# Tuning a minibinder against a CopY family transcriptional regulator

Target sequence: MRRLPDSELELMMIIWDAGRPVTRTEIEERMPRDRQLSATTILSFLSRLEEKGFVRIRKEGRSNVYEPLIEKKAYLREESRSIWKRLYQNSVGNFVAALGQGEELTDQDLDELQNFLNQKRKERG

Starting binder: SSGQSVLIKQVIQVVREVIKYYGLFPGSDKELDKKFEKLKSLNEIFNFLMKVSKKYSPGPRRFFAEVFIIDLEFLLKALKKYKKKEKKQ

The target, a CopY family transcriptional regulator, presents a mostly helical site to this 89-residue minibinder. Binder helix 4 runs from target L9 and M13, past S80 and W84, to L110, L113 and L117. Helix 1 meets target I83, R86 and L113, while helix 3 meets target F116.

All structures and binding outcomes here come from computation, not measurement. Each trial swaps binder residues in the best design so far.

## Trial 1: Position 13

With Q to P at position 13 introduced, predicted affinity rises. Both residues only graze target L87 from helix 1, and proline usually strains a helix, so the gain has no evident explanation. The swap is carried forward.

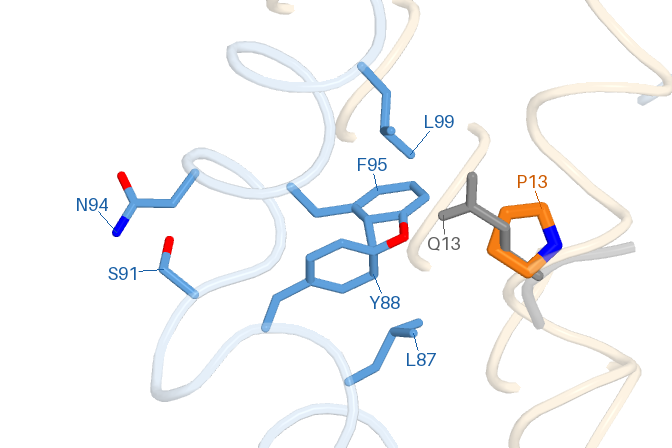
Q to P at position 13, with the old side chain gray, the new one orange, and target residues including L87 and F95 blue. Only one of the repeated predictions is pictured each time, with dashes for its possible hydrogen bonds; the text follows the consensus of the predictions, so the two can differ.

## Trial 2: Position 59

Following G to R at position 59, the target is expected to be bound less well than by the best design so far. Glycine, early in helix 4, hardly reaches target M13. Arginine pairs with target D6 and touches L9, but approaches the target's positive R3, while binder P60 loses target L9. Repulsion and crowding may outweigh the salt bridge in this orientation.

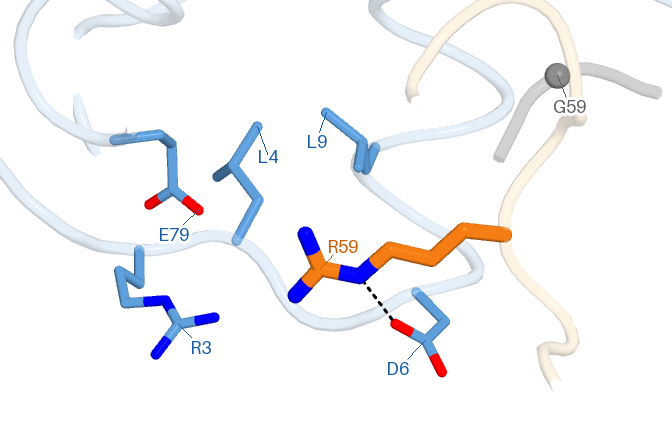
G to R at position 59 near target R3, D6 and L9, with the old binder superimposed on the new pose.

## Trial 3: Position 42

Put simply, L to K at position 42 makes the modelled binder stick far less tightly. Leucine in helix 3 rests against target E112, L113 and F116, whereas the variant cannot be placed reliably. Burying a charge in this largely hydrophobic patch is probably costly.

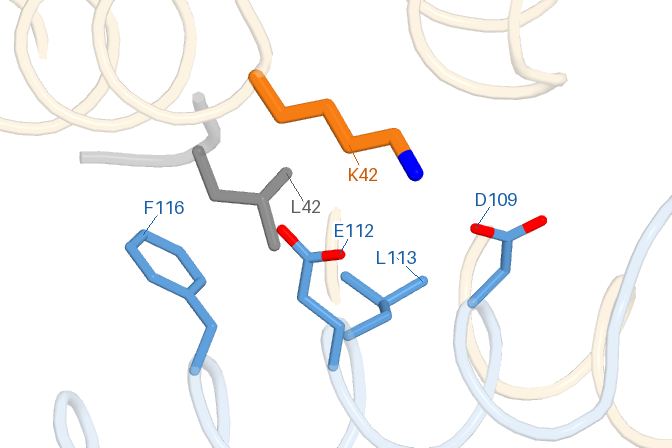
L to K at position 42, overlaid on the earlier pose beside target E112, L113 and F116.

## Trial 4: Position 7

With L to M at position 7, computed affinity falls sharply. Methionine in helix 1 keeps target D109 and L113 but loses E112, as does binder L42. New contacts elsewhere with target F116 do not compensate, suggesting that leucine's branched shape matters.

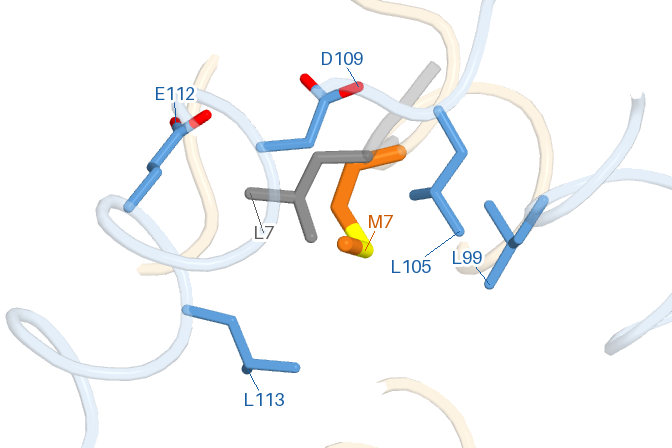
L to M at position 7, beside target D109, E112 and L113.

## Trial 5: Positions 72 and 82

Following L to M at position 72 and Y to W at position 82, predicted binding weakens. In helix 4, methionine retains target L113 and L117 but loses F116, while tryptophan extends from target V96 to L99 and L105. The lost packing may matter more, though this trial cannot separate the swaps.

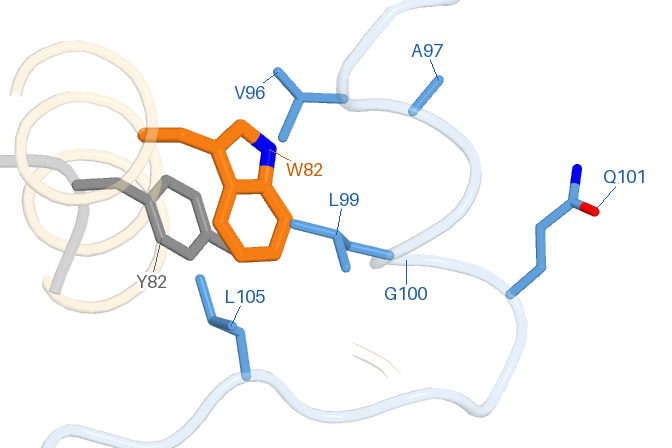
Y to W at position 82, beside target V96, L99 and L105.

## Trial 6: Positions 43 and 71

Together, N to I at position 43 and D to H at position 71 greatly loosen the predicted grip. Isoleucine settles against target F116, which asparagine only brushes. Histidine trades target S80 for W84, and binder I70 also loses target S80. The ring may crowd the middle of helix 4, but either swap could be responsible.

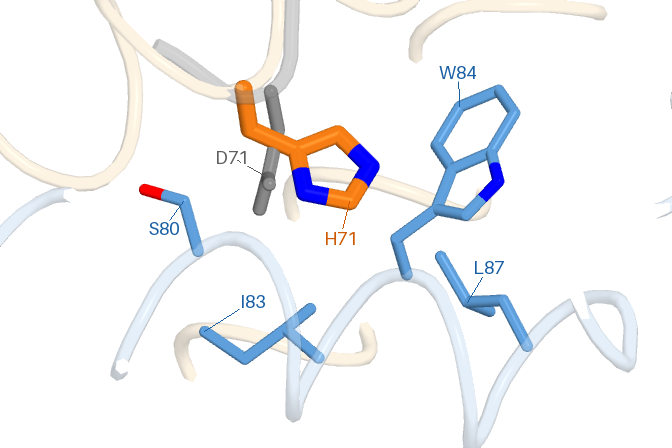
D to H at position 71, beside target S80, I83 and W84.

## Trial 7: Positions 22 and 74

With Y to K at position 22 and F to L at position 74, modelled affinity drops steeply. Tyrosine in helix 1 covers target R3 and I83 and hydrogen-bonds to E79. Lysine pairs with target E79 but forfeits the packing and brings like charge near R3. Leucine loses phenylalanine's hold on target S80 and W84. Both rings plausibly supply useful surface.

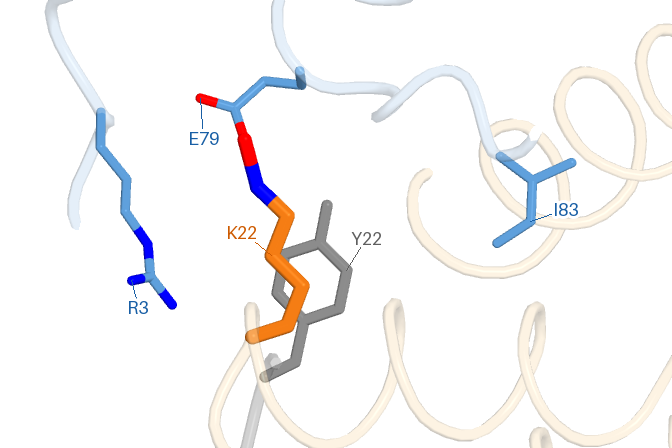
Y to K at position 22, beside target R3, E79 and I83.

## Trial 8: Positions 17 and 66

After E to A at position 17 and E to T at position 66, the target is predicted to be bound less well. Alanine keeps target L87 but loses I83 and the salt bridge to R86. Threonine keeps target L76 but loses bridges to K72 and R124. Neither short side chain adds a replacement contact, which may explain the decline.

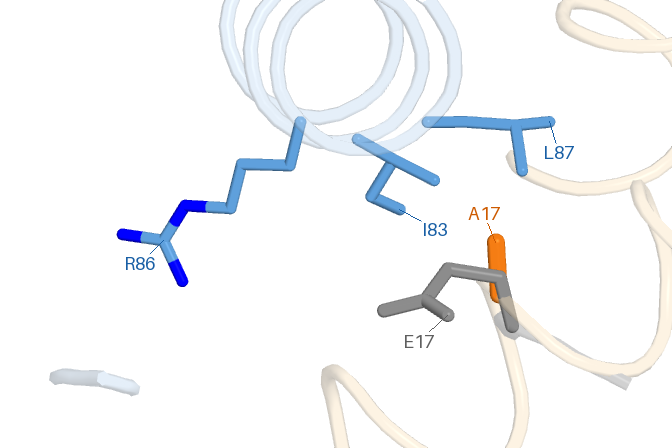
E to A at position 17, beside target I83, R86 and L87.

## Trial 9: Positions 71 and 76

In short, D to E at position 71 with L to K at position 76 makes the modelled binder stick much less tightly. Glutamate leaves target S80 and I83 for W84. Lysine hydrogen-bonds to target Q114 but abandons L110 and L117 and approaches the positive R121. Extra length at 71 and charge at 76 could both contribute.

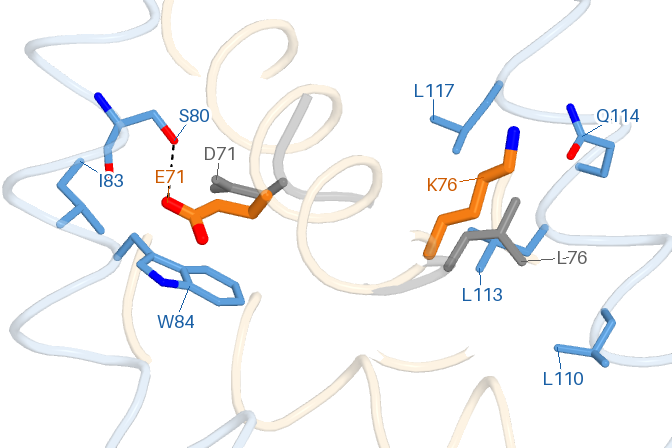
D to E at position 71 and L to K at position 76, with target S80, W84, L113 and Q114.

## Trial 10: Positions 22 and 76

With Y to L at position 22 and L to R at position 76, predicted affinity falls heavily. No dependable pose emerges, so the new contacts are unknown. Leucine cannot supply tyrosine's hydrogen bond to target E79, and arginine presumably suits target L110, L113 and L117 poorly.

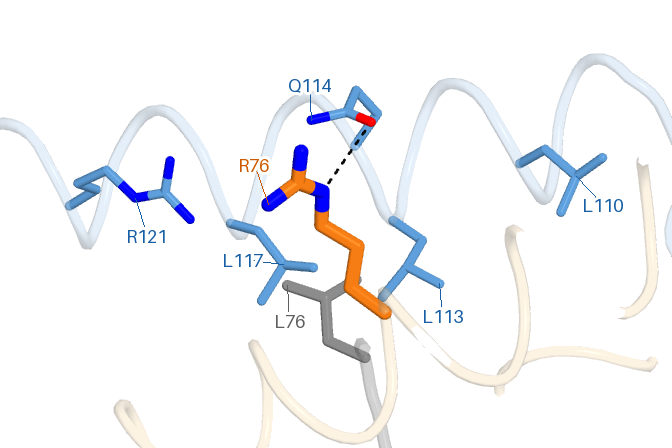
L to R at position 76, with target L110, L113, L117 and R121.

## Trial 11: Positions 7 and 22

Following L to A at position 7 and Y to F at position 22, far weaker binding is expected. The binder's placement is again uncertain. Alanine probably leaves a gap against target E112 and L113, and phenylalanine lacks the hydroxyl that bonds to target E79. Their separate costs are unresolved.

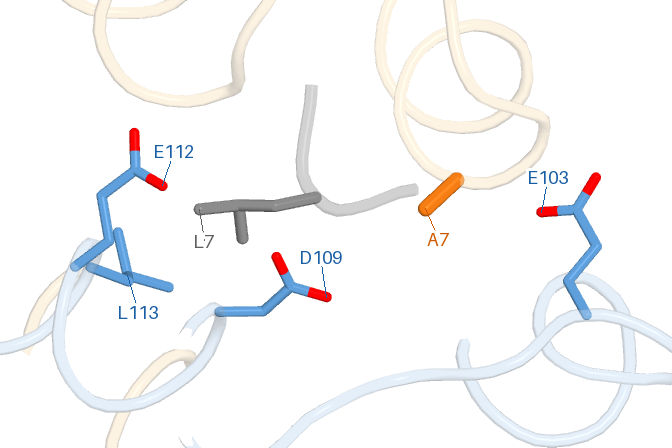
L to A at position 7, overlaid on the earlier pose beside target D109, E112 and L113.

## Trial 12: Position 17

Put simply, E to D at position 17 makes predicted binding much looser. Aspartate still touches target L87 but loses I83 and the R86 salt bridge, and binder V18 also loses target I83. The charge is unchanged, so the likely cause is a side chain one carbon too short.

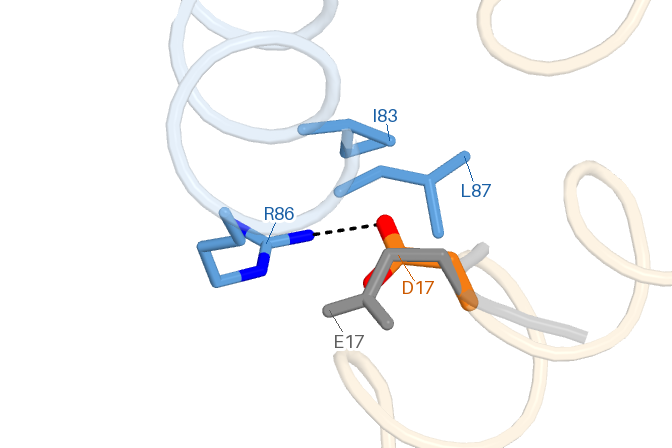
E to D at position 17, beside target I83, R86 and L87.

## Trial 13: Positions 60 and 66

With P to N at position 60 and E to L at position 66, computed affinity rises. Asparagine preserves proline's packing against target L9 and E10 and adds hydrogen bonds to the target backbone at D6 and E10. Leucine gives up salt bridges to target K72 and R124, yet lies against both L76 and R124. Backbone anchoring, nonpolar packing or both may help. Both swaps are carried forward.

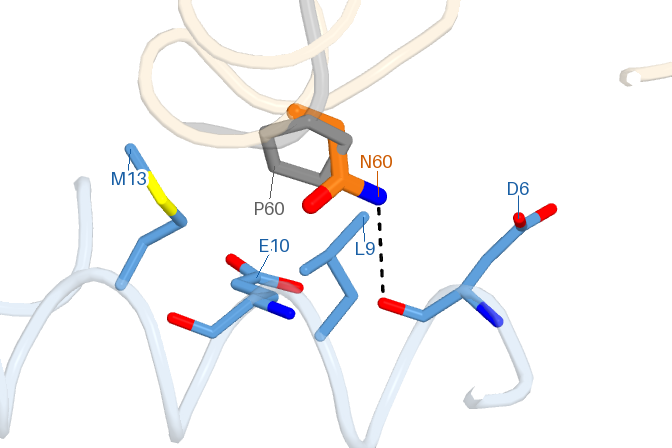
P to N at position 60, beside target D6, L9 and E10.

## Trial 14: Position 83

Following K to R at position 83, the target is predicted to be bound about as well as by the best design so far. Arginine, late in helix 4, loses target T106 but gains a salt bridge to D107 and a hydrogen bond to the L105 backbone. Such polar gains may merely repay the cost of shedding water. Lysine stays.

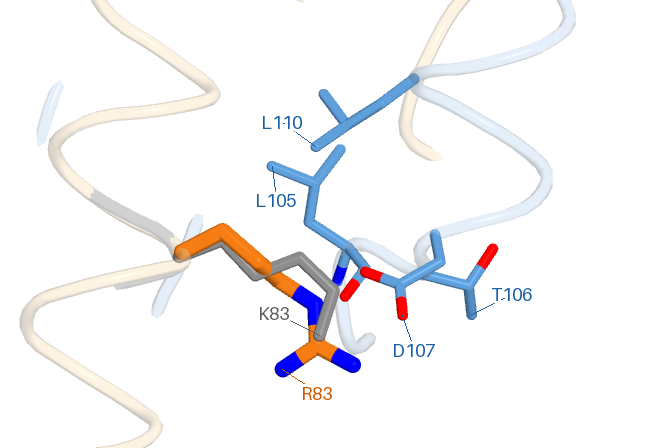
K to R at position 83, beside target L105, T106 and D107.

## Trial 15: Positions 9 and 59

Together, K to R at position 9 and G to R at position 59 leave the modelled binder sticking much as before. Position 9 keeps its salt bridge to target E103. Arginine 59, now next to binder N60, reaches target M13, I14, D17 and the R30 backbone. Avoiding target R3 may explain the difference from trial 2. Neither swap is kept.

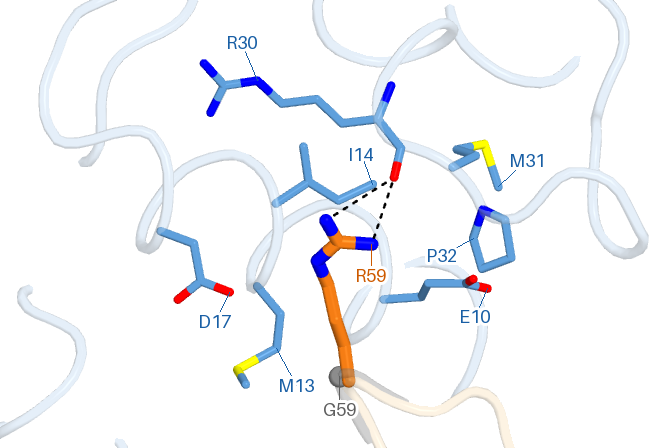
G to R at position 59, beside target M13, I14, D17 and R30.

## Trial 16: Positions 66 and 78

With L to I at position 66 and A to F at position 78, predicted affinity falls. Isoleucine retains target L76 and R124, while phenylalanine keeps target F95 and adds W84. The contacts do not explain the loss or assign it to either swap.

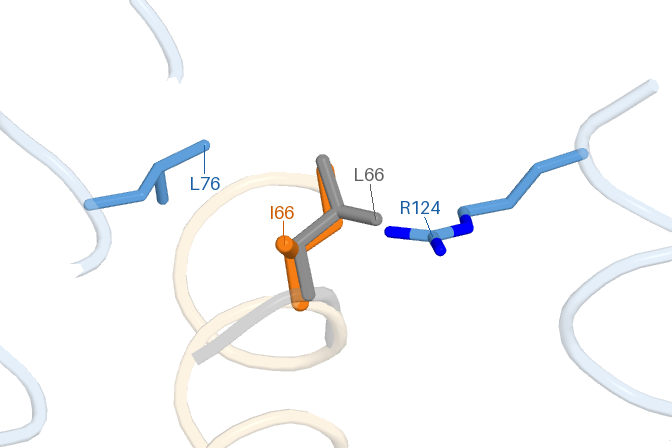
L to I at position 66, beside target L76 and R124.

## Trial 17: Position 82

Following Y to W at position 82, expected binding is about unchanged. Both rings lie against target V96 and L99, and tyrosine stays. This points toward methionine 72 as the liability in trial 5, although the surrounding design differs.

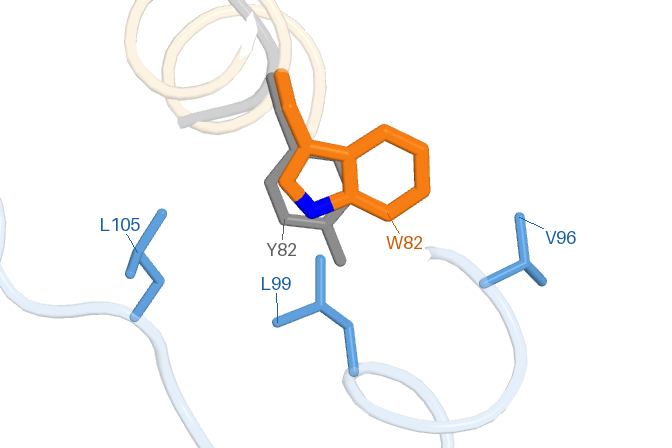
Y to W at position 82, with target V96, L99 and L105.

## The resulting design

The overall best sequence: SSGQSVLIKQVIPVVREVIKYYGLFPGSDKELDKKFEKLKSLNEIFNFLMKVSKKYSPGNRRFFALVFIIDLEFLLKALKKYKKKEKKQ

It combines Q to P at position 13, P to N at position 60 and E to L at position 66. It is predicted to bind far better than the start, with a confidently modelled interface.

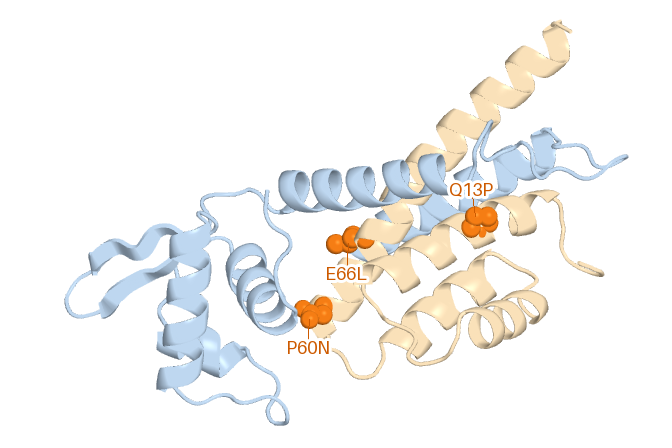
The final complex, with the target pale blue, the binder pale orange and the changed side chains as orange spheres.

## What this target wants

The predictions favor closely fitting hydrophobic residues around target L113, F116 and L117, particularly leucines at binder positions 7, 42, 72 and 76. Near the middle of the site, they favor tyrosine at 22 for target E79, phenylalanine at 74 for target W84, compact aspartate at 71, and glutamate at 17 to reach target R86. Among these, single swaps support 7, 17 and 42; the rest depend on paired swaps.

They also favor proline at 13, for unclear reasons, and a hydrogen-bonding asparagine at 60 together with leucine at 66. Positions 9, 82 and 83 appear to tolerate similar side chains. The predictions argue against placing positive charge on the target's hydrophobic patch or beside its R3, replacing well-fitted leucines with methionine, and shortening position 17.